The starting design is an antibody Fv modelled against a NIPSNAP family protein from Pseudoxanthomonas.

Target: MKQTVEIRSYNLKPGSRERFGRIAAETVMPMLVRWGTEVVRHGASEHDQDSYFLIRAYANLEDRQQRQDAFYGSDEWKLGPRESVLELIESFTSLVLELDSATIAGLRGESKQEGEEQA

Starting design: VH: EVQLEESGPELVKPGASVKISCKASGYTPVNYQDNWLRQKPGQGLEWIGWVDNAYDIYNEKFKDKATLTADTSSSIVYMHLSSLTSDDNAVYFCTRRVTFIGMLYWGEGTLLTVSS VL: DILMTQTPLSLPVSLGDQASISCRSSQSLLRSDGNNELEWYLQKPGQSPTLLIYKASNRASGVPDRFSGSGSGTDFTLKISRVEAEDLGVYYCFQTFTLRFTFGAGTKLEVK

In silico complex, binder last:
Amino acid sequence: MKQTVEIRSYNLKPGSRERFGRIAAETVMPMLVRWGTEVVRHGASEHDQDSYFLIRAYANLEDRQQRQDAFYGSDEWKLGPRESVLELIESFTSLVLELDSATIAGLRGESKQEGEEQA
Amino acid sequence: EVQLEESGPELVKPGASVKISCKASGYTPVNYQDNWLRQKPGQGLEWIGWVDNAYDIYNEKFKDKATLTADTSSSIVYMHLSSLTSDDNAVYFCTRRVTFIGMLYWGEGTLLTVSS
Amino acid sequence: DILMTQTPLSLPVSLGDQASISCRSSQSLLRSDGNNELEWYLQKPGQSPTLLIYKASNRASGVPDRFSGSGSGTDFTLKISRVEAEDLGVYYCFQTFTLRFTFGAGTKLEVK
Repeated sequence: MKQTVEIRSYNLKPGSRERFGRIAAETVMPMLVRWGTEVVRHGASEHDQDSYFLIRAYANLEDRQQRQDAFYGSDEWKLGPRESVLELIESFTSLVLELDSATIAGLRGESKQEGEEQA
Repeated sequence: EVQLEESGPELVKPGASVKISCKASGYTPVNYQDNWLRQKPGQGLEWIGWVDNAYDIYNEKFKDKATLTADTSSSIVYMHLSSLTSDDNAVYFCTRRVTFIGMLYWGEGTLLTVSS
Repeated sequence: DILMTQTPLSLPVSLGDQASISCRSSQSLLRSDGNNELEWYLQKPGQSPTLLIYKASNRASGVPDRFSGSGSGTDFTLKISRVEAEDLGVYYCFQTFTLRFTFGAGTKLEVK
């Protein structure tokens, strides 16, 4: 079974990644999930100090359009984090592709547990 | 192929507003920004701004003049120009910028004439 | 905003000549991945512009190989190895390094 996956890359203004990551983790990603978006993975990109990625999954291209239109058209986004996010972004781009369920599961990665070293 | 069809020429009075449309048809790449440009007679291209489903971004020169909106369900993008003067006389282009490439698809331009 | 300075503003040529157009940005357009966010466009008389070059050096589909883009950081060049009549018009450089894009003023390529 294949799903549509979006890999979004943000190029952030210098020095902005820590703040961007906090807004993403604390506000935007939970909001996306409440609005029905599958957030596969997000985080700092390893290739430099100012890049951040977001991976989202959808049933298909039509589902992606409908869910993105609902979220980005919402007052919760527009009157909430939109401006705070936009002010930190220098540019962004996305790849959109089809991946199977096993590949998507692999991309989610493992959650880090507190005290994982004790086991 | 993507086709961009702009609304036709506009003749308006000073102080009025106008809304120019750009309708996309055909195959559309899944990631794009719709851009608007101005070209005054005999002059170069000026970038006004771009819009997608999440953001509308403006050249500072135009932030109080232009408002860009997208209706993704109908595949139409609009540019609203306010408080028109003869300084706004120009051809206005819409163009779709495709991720990783650039502005590949272009409207024919909309001639705006503000009569004095 | 990023300022884009093109030189020359007017470039008279004889057909068959080589032409060279310069574009300079007020800050680097180079990404950490090695790509430069610089594009070149041609607007022929009475027509909409068309994309020639993206990422500073990649020719768009259908663009003849007599067009070449080069440069990195803040200095970029478009070269036409043998100018043909269909190449006449105004050439623009354009940056997309930031969310607010910028055109250069244009270089008019015309027969002398």

Nothing here has been tested at the bench: the structures and all changes in binding are a model's predictions. Numbering is sequential along each chain, and residues labelled VH or VL belong to the antibody.

CDR-H2 lies against a helical part of the target, while CDR-H1, CDR-H3 and CDR-L3 meet the strand running from Glu90 to Val96. CDR-L1 reaches both that strand and the loop around Asp48. Each design is made from the current lead, initially this Fv, and compared with it.

## Design 1: VL Leu99

What does the swap VL L99R do in CDR-L3?

Result: It is predicted to be severely damaging. VL Leu99 nestles against the target's Leu86, Ile89, Glu90, Ser91 and Phe92, and shares a backbone hydrogen bond with Glu90. With arginine, the model cannot place the antibody reliably. This largely hydrophobic patch probably accommodates a charge poorly.

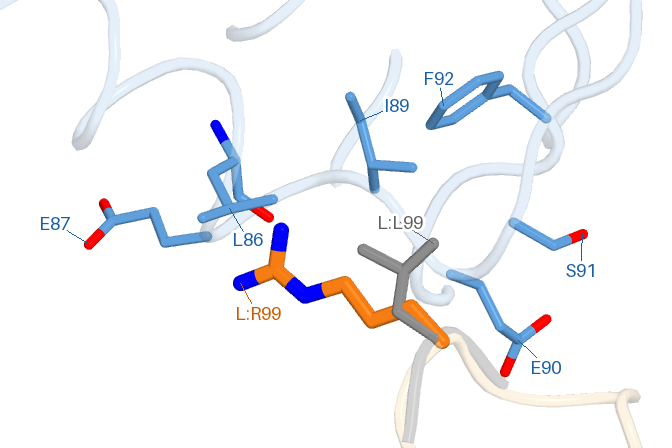
VL L99R laid onto the earlier pose near Leu86, Ile89 and Phe92, with the old side chain gray, the new one orange and target residues blue. Dashes in these pictures mark polar contacts in a single prediction; a bond that most other predictions lack is treated as absent in the text.

## Design 2: CDR-H2 and CDR-L3

How do VH A54Y, Y55L and D56S fare with VL T98I?

Result: By the model, this design is far less likely to bind. In the lead, VH Ala54 touches the target's Tyr72, VH Tyr55 rests among Trp77, Arg82, Leu86 and Phe92, and VH Asp56 forms a salt bridge with Arg82. VL Thr98 only grazes Glu90. No dependable pose remains, and no single swap can be blamed.

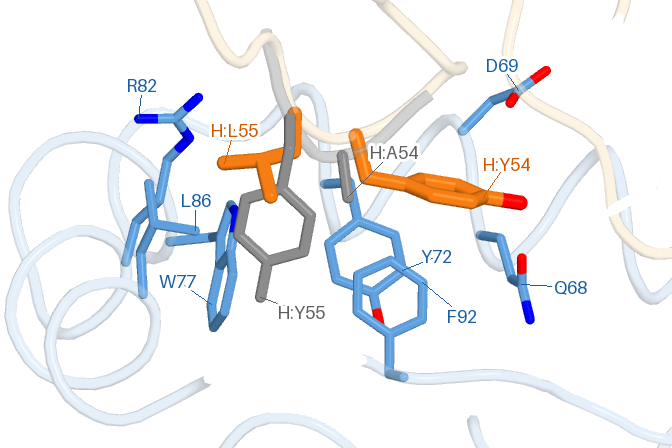
VH A54Y and Y55L laid onto the earlier pose near Tyr72, Trp77, Arg82 and Phe92.

## Design 3: CDR-H1, CDR-H2 and CDR-L1

What if VH N31D, N53S and Y55W join VL R31H?

Result: The modelled interface deteriorates sharply, leaving the pose uncertain. Besides enlarging the VH Tyr55 ring, these swaps alter hydrogen-bonding residues: VH Asn31 at the target's Arg64 and Ser94, VH Asn53 at Gln68, and VL Arg31 at Ser91. Their effects cannot be separated.

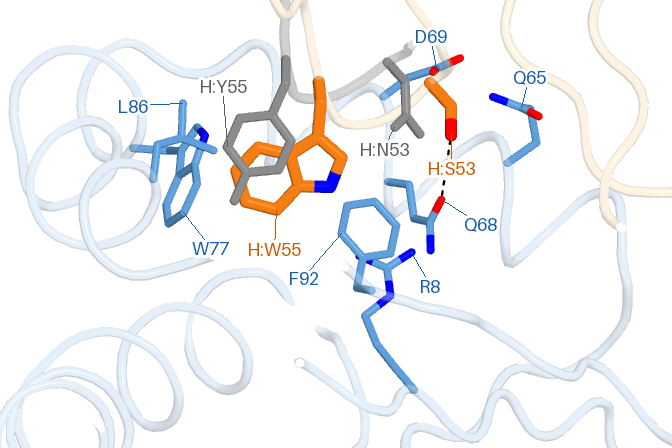
VH Y55W and N53S near Gln68, Trp77, Leu86 and Phe92.

## Design 4: VL Arg31

What happens with VL R31S alone?

Result: Predicted binding becomes much less likely. VL Arg31 forms a salt bridge with the target's Glu90, hydrogen-bonds to Ser91 and leans on Asn11. Serine has neither its reach nor its charge, which may explain why no convincing pose emerges.

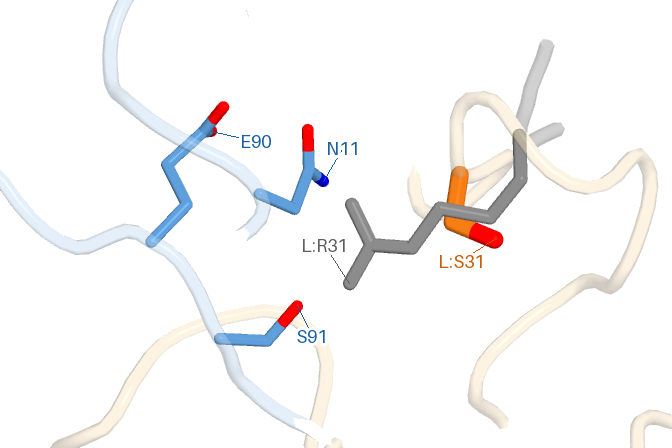
VL R31S near Asn11, Glu90 and Ser91.

## Design 5: VH Asn53

How does VH N53T affect CDR-H2?

Result: The model predicts heavy damage. VH Asn53 hydrogen-bonds to the target's helical Gln68, whereas the threonine design has no trustworthy pose. A shorter, branched side chain may miss that partner or disturb the loop.

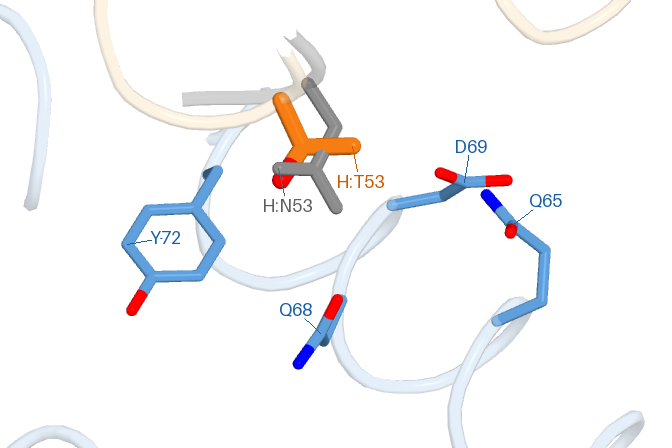
VH N53T near Gln65, Gln68 and Asp69.

## Design 6: VH Ala54

What comes of VH A54E?

Result: This swap is predicted to be advantageous, and it is carried forward. Like alanine, VH Glu54 sits against the target's Tyr72, but it also hydrogen-bonds to that residue and forms a salt bridge with Arg8. These additions apparently outweigh the loss of backbone hydrogen bonds from this position to Arg82 and from VH Val30 to Arg64.

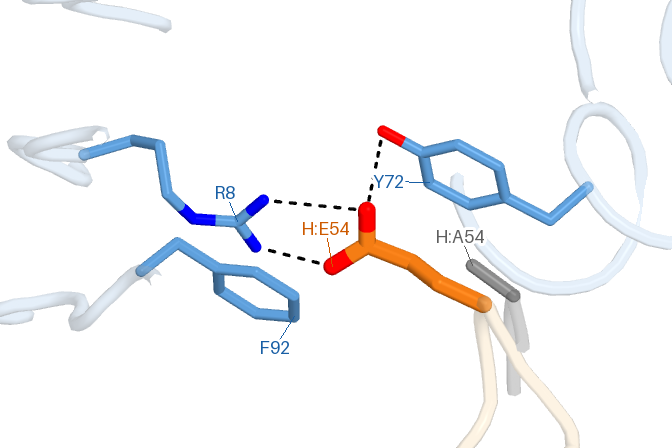
VH A54E near Arg8, Tyr72 and Phe92.

## Design 7: VH Asp56

What follows from reversing a charge with VH D56R?

Result: The design is far less likely to bind, by the model. VH Asp56 pairs with the target's Arg82, so arginine here would presumably turn attraction into repulsion. The model settles on no clear arrangement.

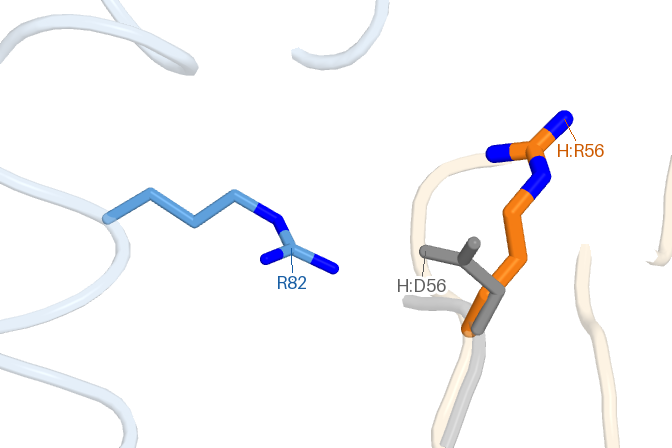
VH D56R laid onto the earlier pose beside Arg82.

## Design 8: VL Ser32

How does CDR-L1 respond to VL S32K?

Result: The modelled interface improves, making this the current lead. VL Ser32 hydrogen-bonds to the target's His47 and Asp48; lysine instead makes a salt bridge with Asp50. A long, positive side chain seems to suit this acidic loop, even though some packing elsewhere and the backbone bond between VL Leu99 and Glu90 are lost.

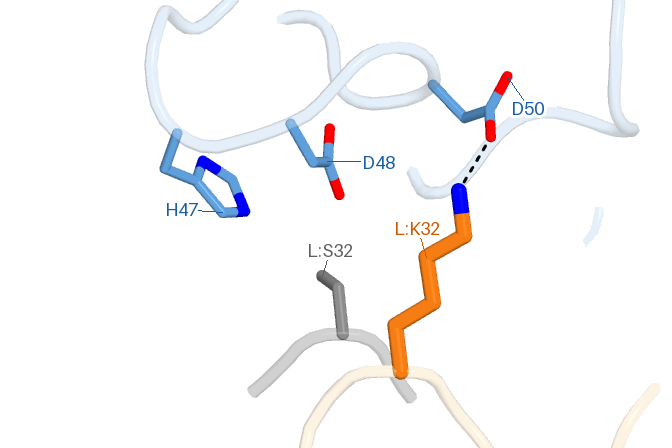
VL S32K near His47, Asp48 and Asp50.

## Design 9: CDR-H2 and CDR-L1

What about VH E54D, Y55N and I57L with VL R31Y?

Result: The combination is predicted to be very damaging, and its pose is unresolved. It shortens the acid that reaches the target's Arg8, removes the ring beside Trp77, reshapes the side chain on Leu86 and takes away the charge facing Glu90. Any of these could contribute.

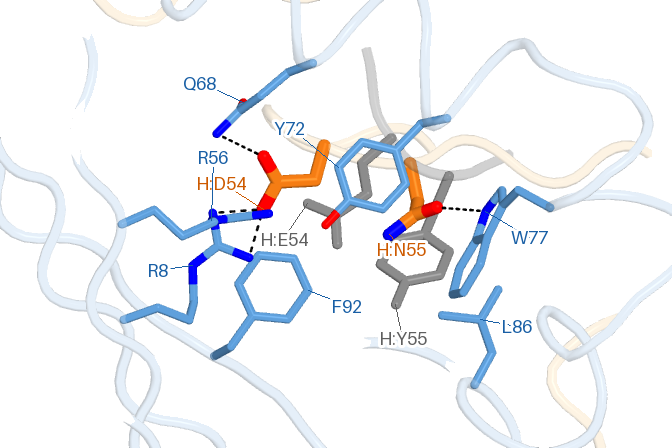
VH E54D and Y55N near Arg8, Tyr72, Trp77 and Phe92.

## Design 10: VH Ile57

What does VH I57Y do at the end of this CDR-H2 stretch?

Result: Binding becomes far less likely in the model. VH Ile57 makes a hydrophobic contact with the target's Leu86. Tyrosine yields no reliable complex, perhaps because its ring is too bulky here.

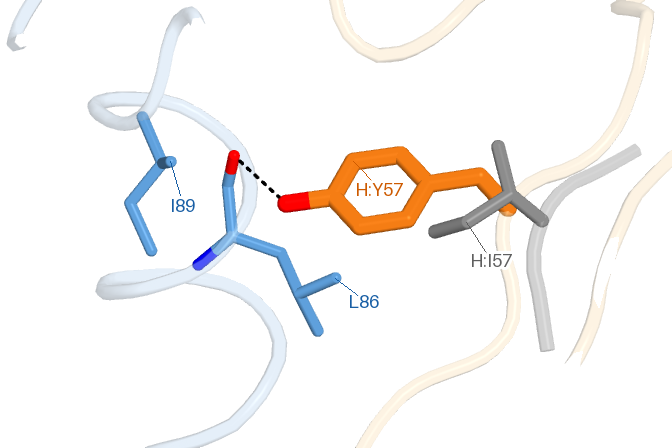
VH I57Y near Leu86 and Ile89.

## Design 11: VL Thr98

What is the effect of VL T98P?

Result: The modelled interface deteriorates greatly. Proline lies more closely against the target's Glu90 than threonine does, but VL Arg31 loses its salt bridge to that residue. The rigid ring may shift CDR-L3 enough to disturb the pairing.

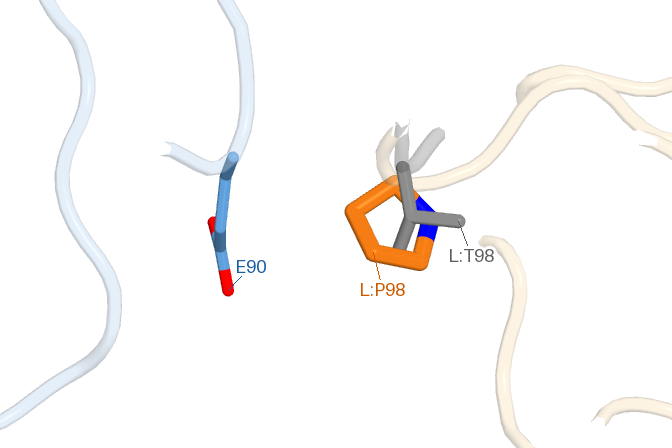
VL T98P beside Glu90.

## Design 12: VL Phe97

How does VL F97S fare?

Result: It is predicted to be damaging. VL Phe97 rests on the target's Glu90, while serine merely brushes Ser91. VH gains hydrogen bonds to Arg64 and Asp69, but Glu90 loses its salt bridge with VL Arg31 and its packing with VL Leu99. The ring may help hold that cluster together.

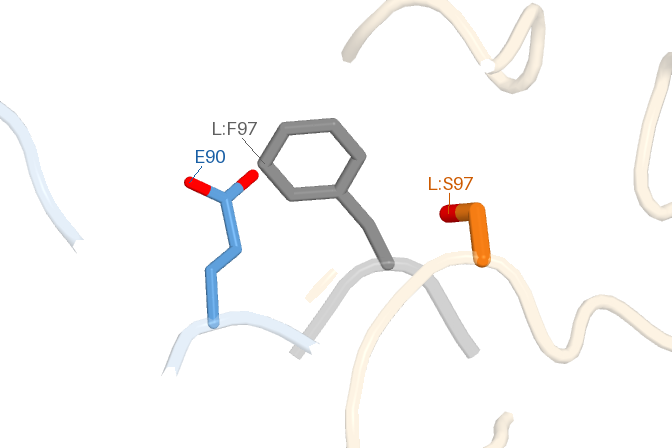
VL F97S beside Glu90.

## Design 13: VL Arg100

What changes with VL R100L?

Result: By the model, the design is less likely to bind. Neither side chain touches the target consistently. Elsewhere, VL Lys32 gains a salt bridge with Asp48, and VL Leu99 regains its backbone bond to Glu90 but stops packing against it. These mixed shifts do not explain the decline.

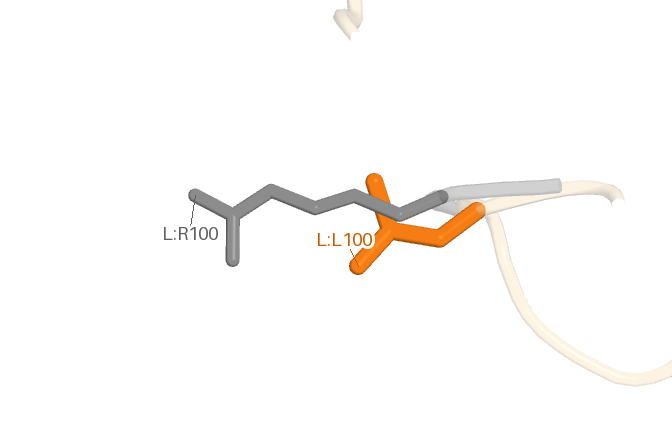
VL R100L, with no target residue close enough to be drawn.

## Design 14: CDR-H2 and CDR-L3

How do VH E54A and D56S combine with VL F97W and L99I?

Result: The model predicts severe damage and offers no credible pose. The VH swaps remove the acids paired with the target's Arg8 and Arg82, while the VL swaps reshape the packing around Glu90 and Phe92. The lost charges are plausible causes, but the VL swaps may matter too.

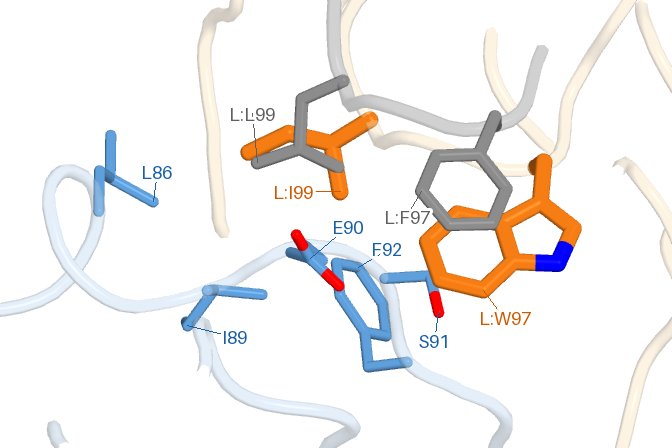
VL L99I and F97W near Ile89, Glu90 and Phe92.

## Design 15: VL Phe97

What does VL F97N bring?

Result: The modelled interface deteriorates. Asparagine only skims the target's Glu90 and Ser91. As with serine, the VL Arg31 salt bridge and VL Leu99 packing at Glu90 disappear, again suggesting a supporting role for the ring. New packing elsewhere does not compensate.

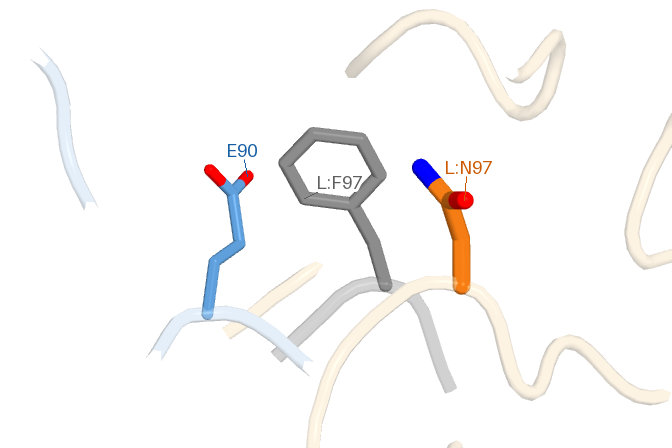
VL F97N beside Glu90.

## Design 16: CDR-H3 and CDR-L3

What happens when VH F100G and I101L accompany VL T96V and R100L?

Result: The set is predicted to be advantageous, and all four swaps are kept. Of the old residues, only VH Phe100 steadily touches the target, at Thr93; none of the new ones does. VH Asn31 gains a hydrogen bond to Thr93 and VH Val30 settles on Ser94, while VH Trp50 leaves Phe92. The benefit may be indirect, and no one swap earns the credit, least obviously VL R100L, which is predicted to be damaging alone.

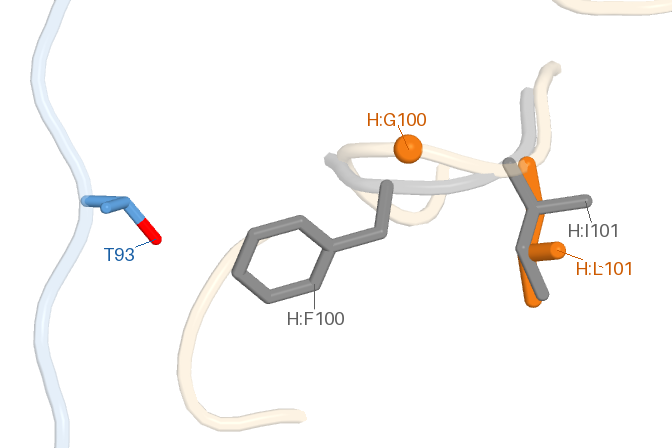
VH F100G and I101L near Thr93.

## What the target wants

Design 16 is the best overall and, by the model, far more likely to bind than the start. It carries VH A54E, F100G and I101L with VL S32K, T96V and R100L.

Final design: VH: EVQLEESGPELVKPGASVKISCKASGYTPVNYQDNWLRQKPGQGLEWIGWVDNEYDIYNEKFKDKATLTADTSSSIVYMHLSSLTSDDNAVYFCTRRVTGLGMLYWGEGTLLTVSS VL: DILMTQTPLSLPVSLGDQASISCRSSQSLLRKDGNNELEWYLQKPGQSPTLLIYKASNRASGVPDRFSGSGSGTDFTLKISRVEAEDLGVYYCFQVFTLLFTFGAGTKLEVK

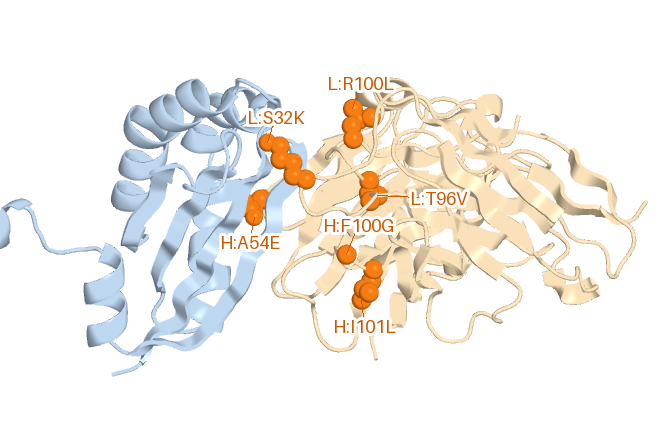
The final complex, with the target pale blue, the binder pale orange and side chains that differ from the start as orange spheres.

The predictions favor matched charges: VH Glu54 and Asp56 for the target's Arg8 and Arg82, VL Arg31 for Glu90, and VL Lys32 for Asp48 and Asp50. They also favor an amide at VH 53 for Gln68, compact hydrophobic side chains at VH 57 for Leu86 and VL 99 for Ile89 and Phe92, and phenylalanine at VL 97 over Glu90. VH Tyr55 beside Trp77 and VH Asn31 along the strand also carry the modelled interface, though neither is varied alone.

The predictions argue against a positive charge at VH 56 or VL 99, threonine at VH 53, tyrosine at VH 57, proline at VL 98, and small polar residues at VL 31 or 97, particularly where a swap costs the salt bridge to Glu90.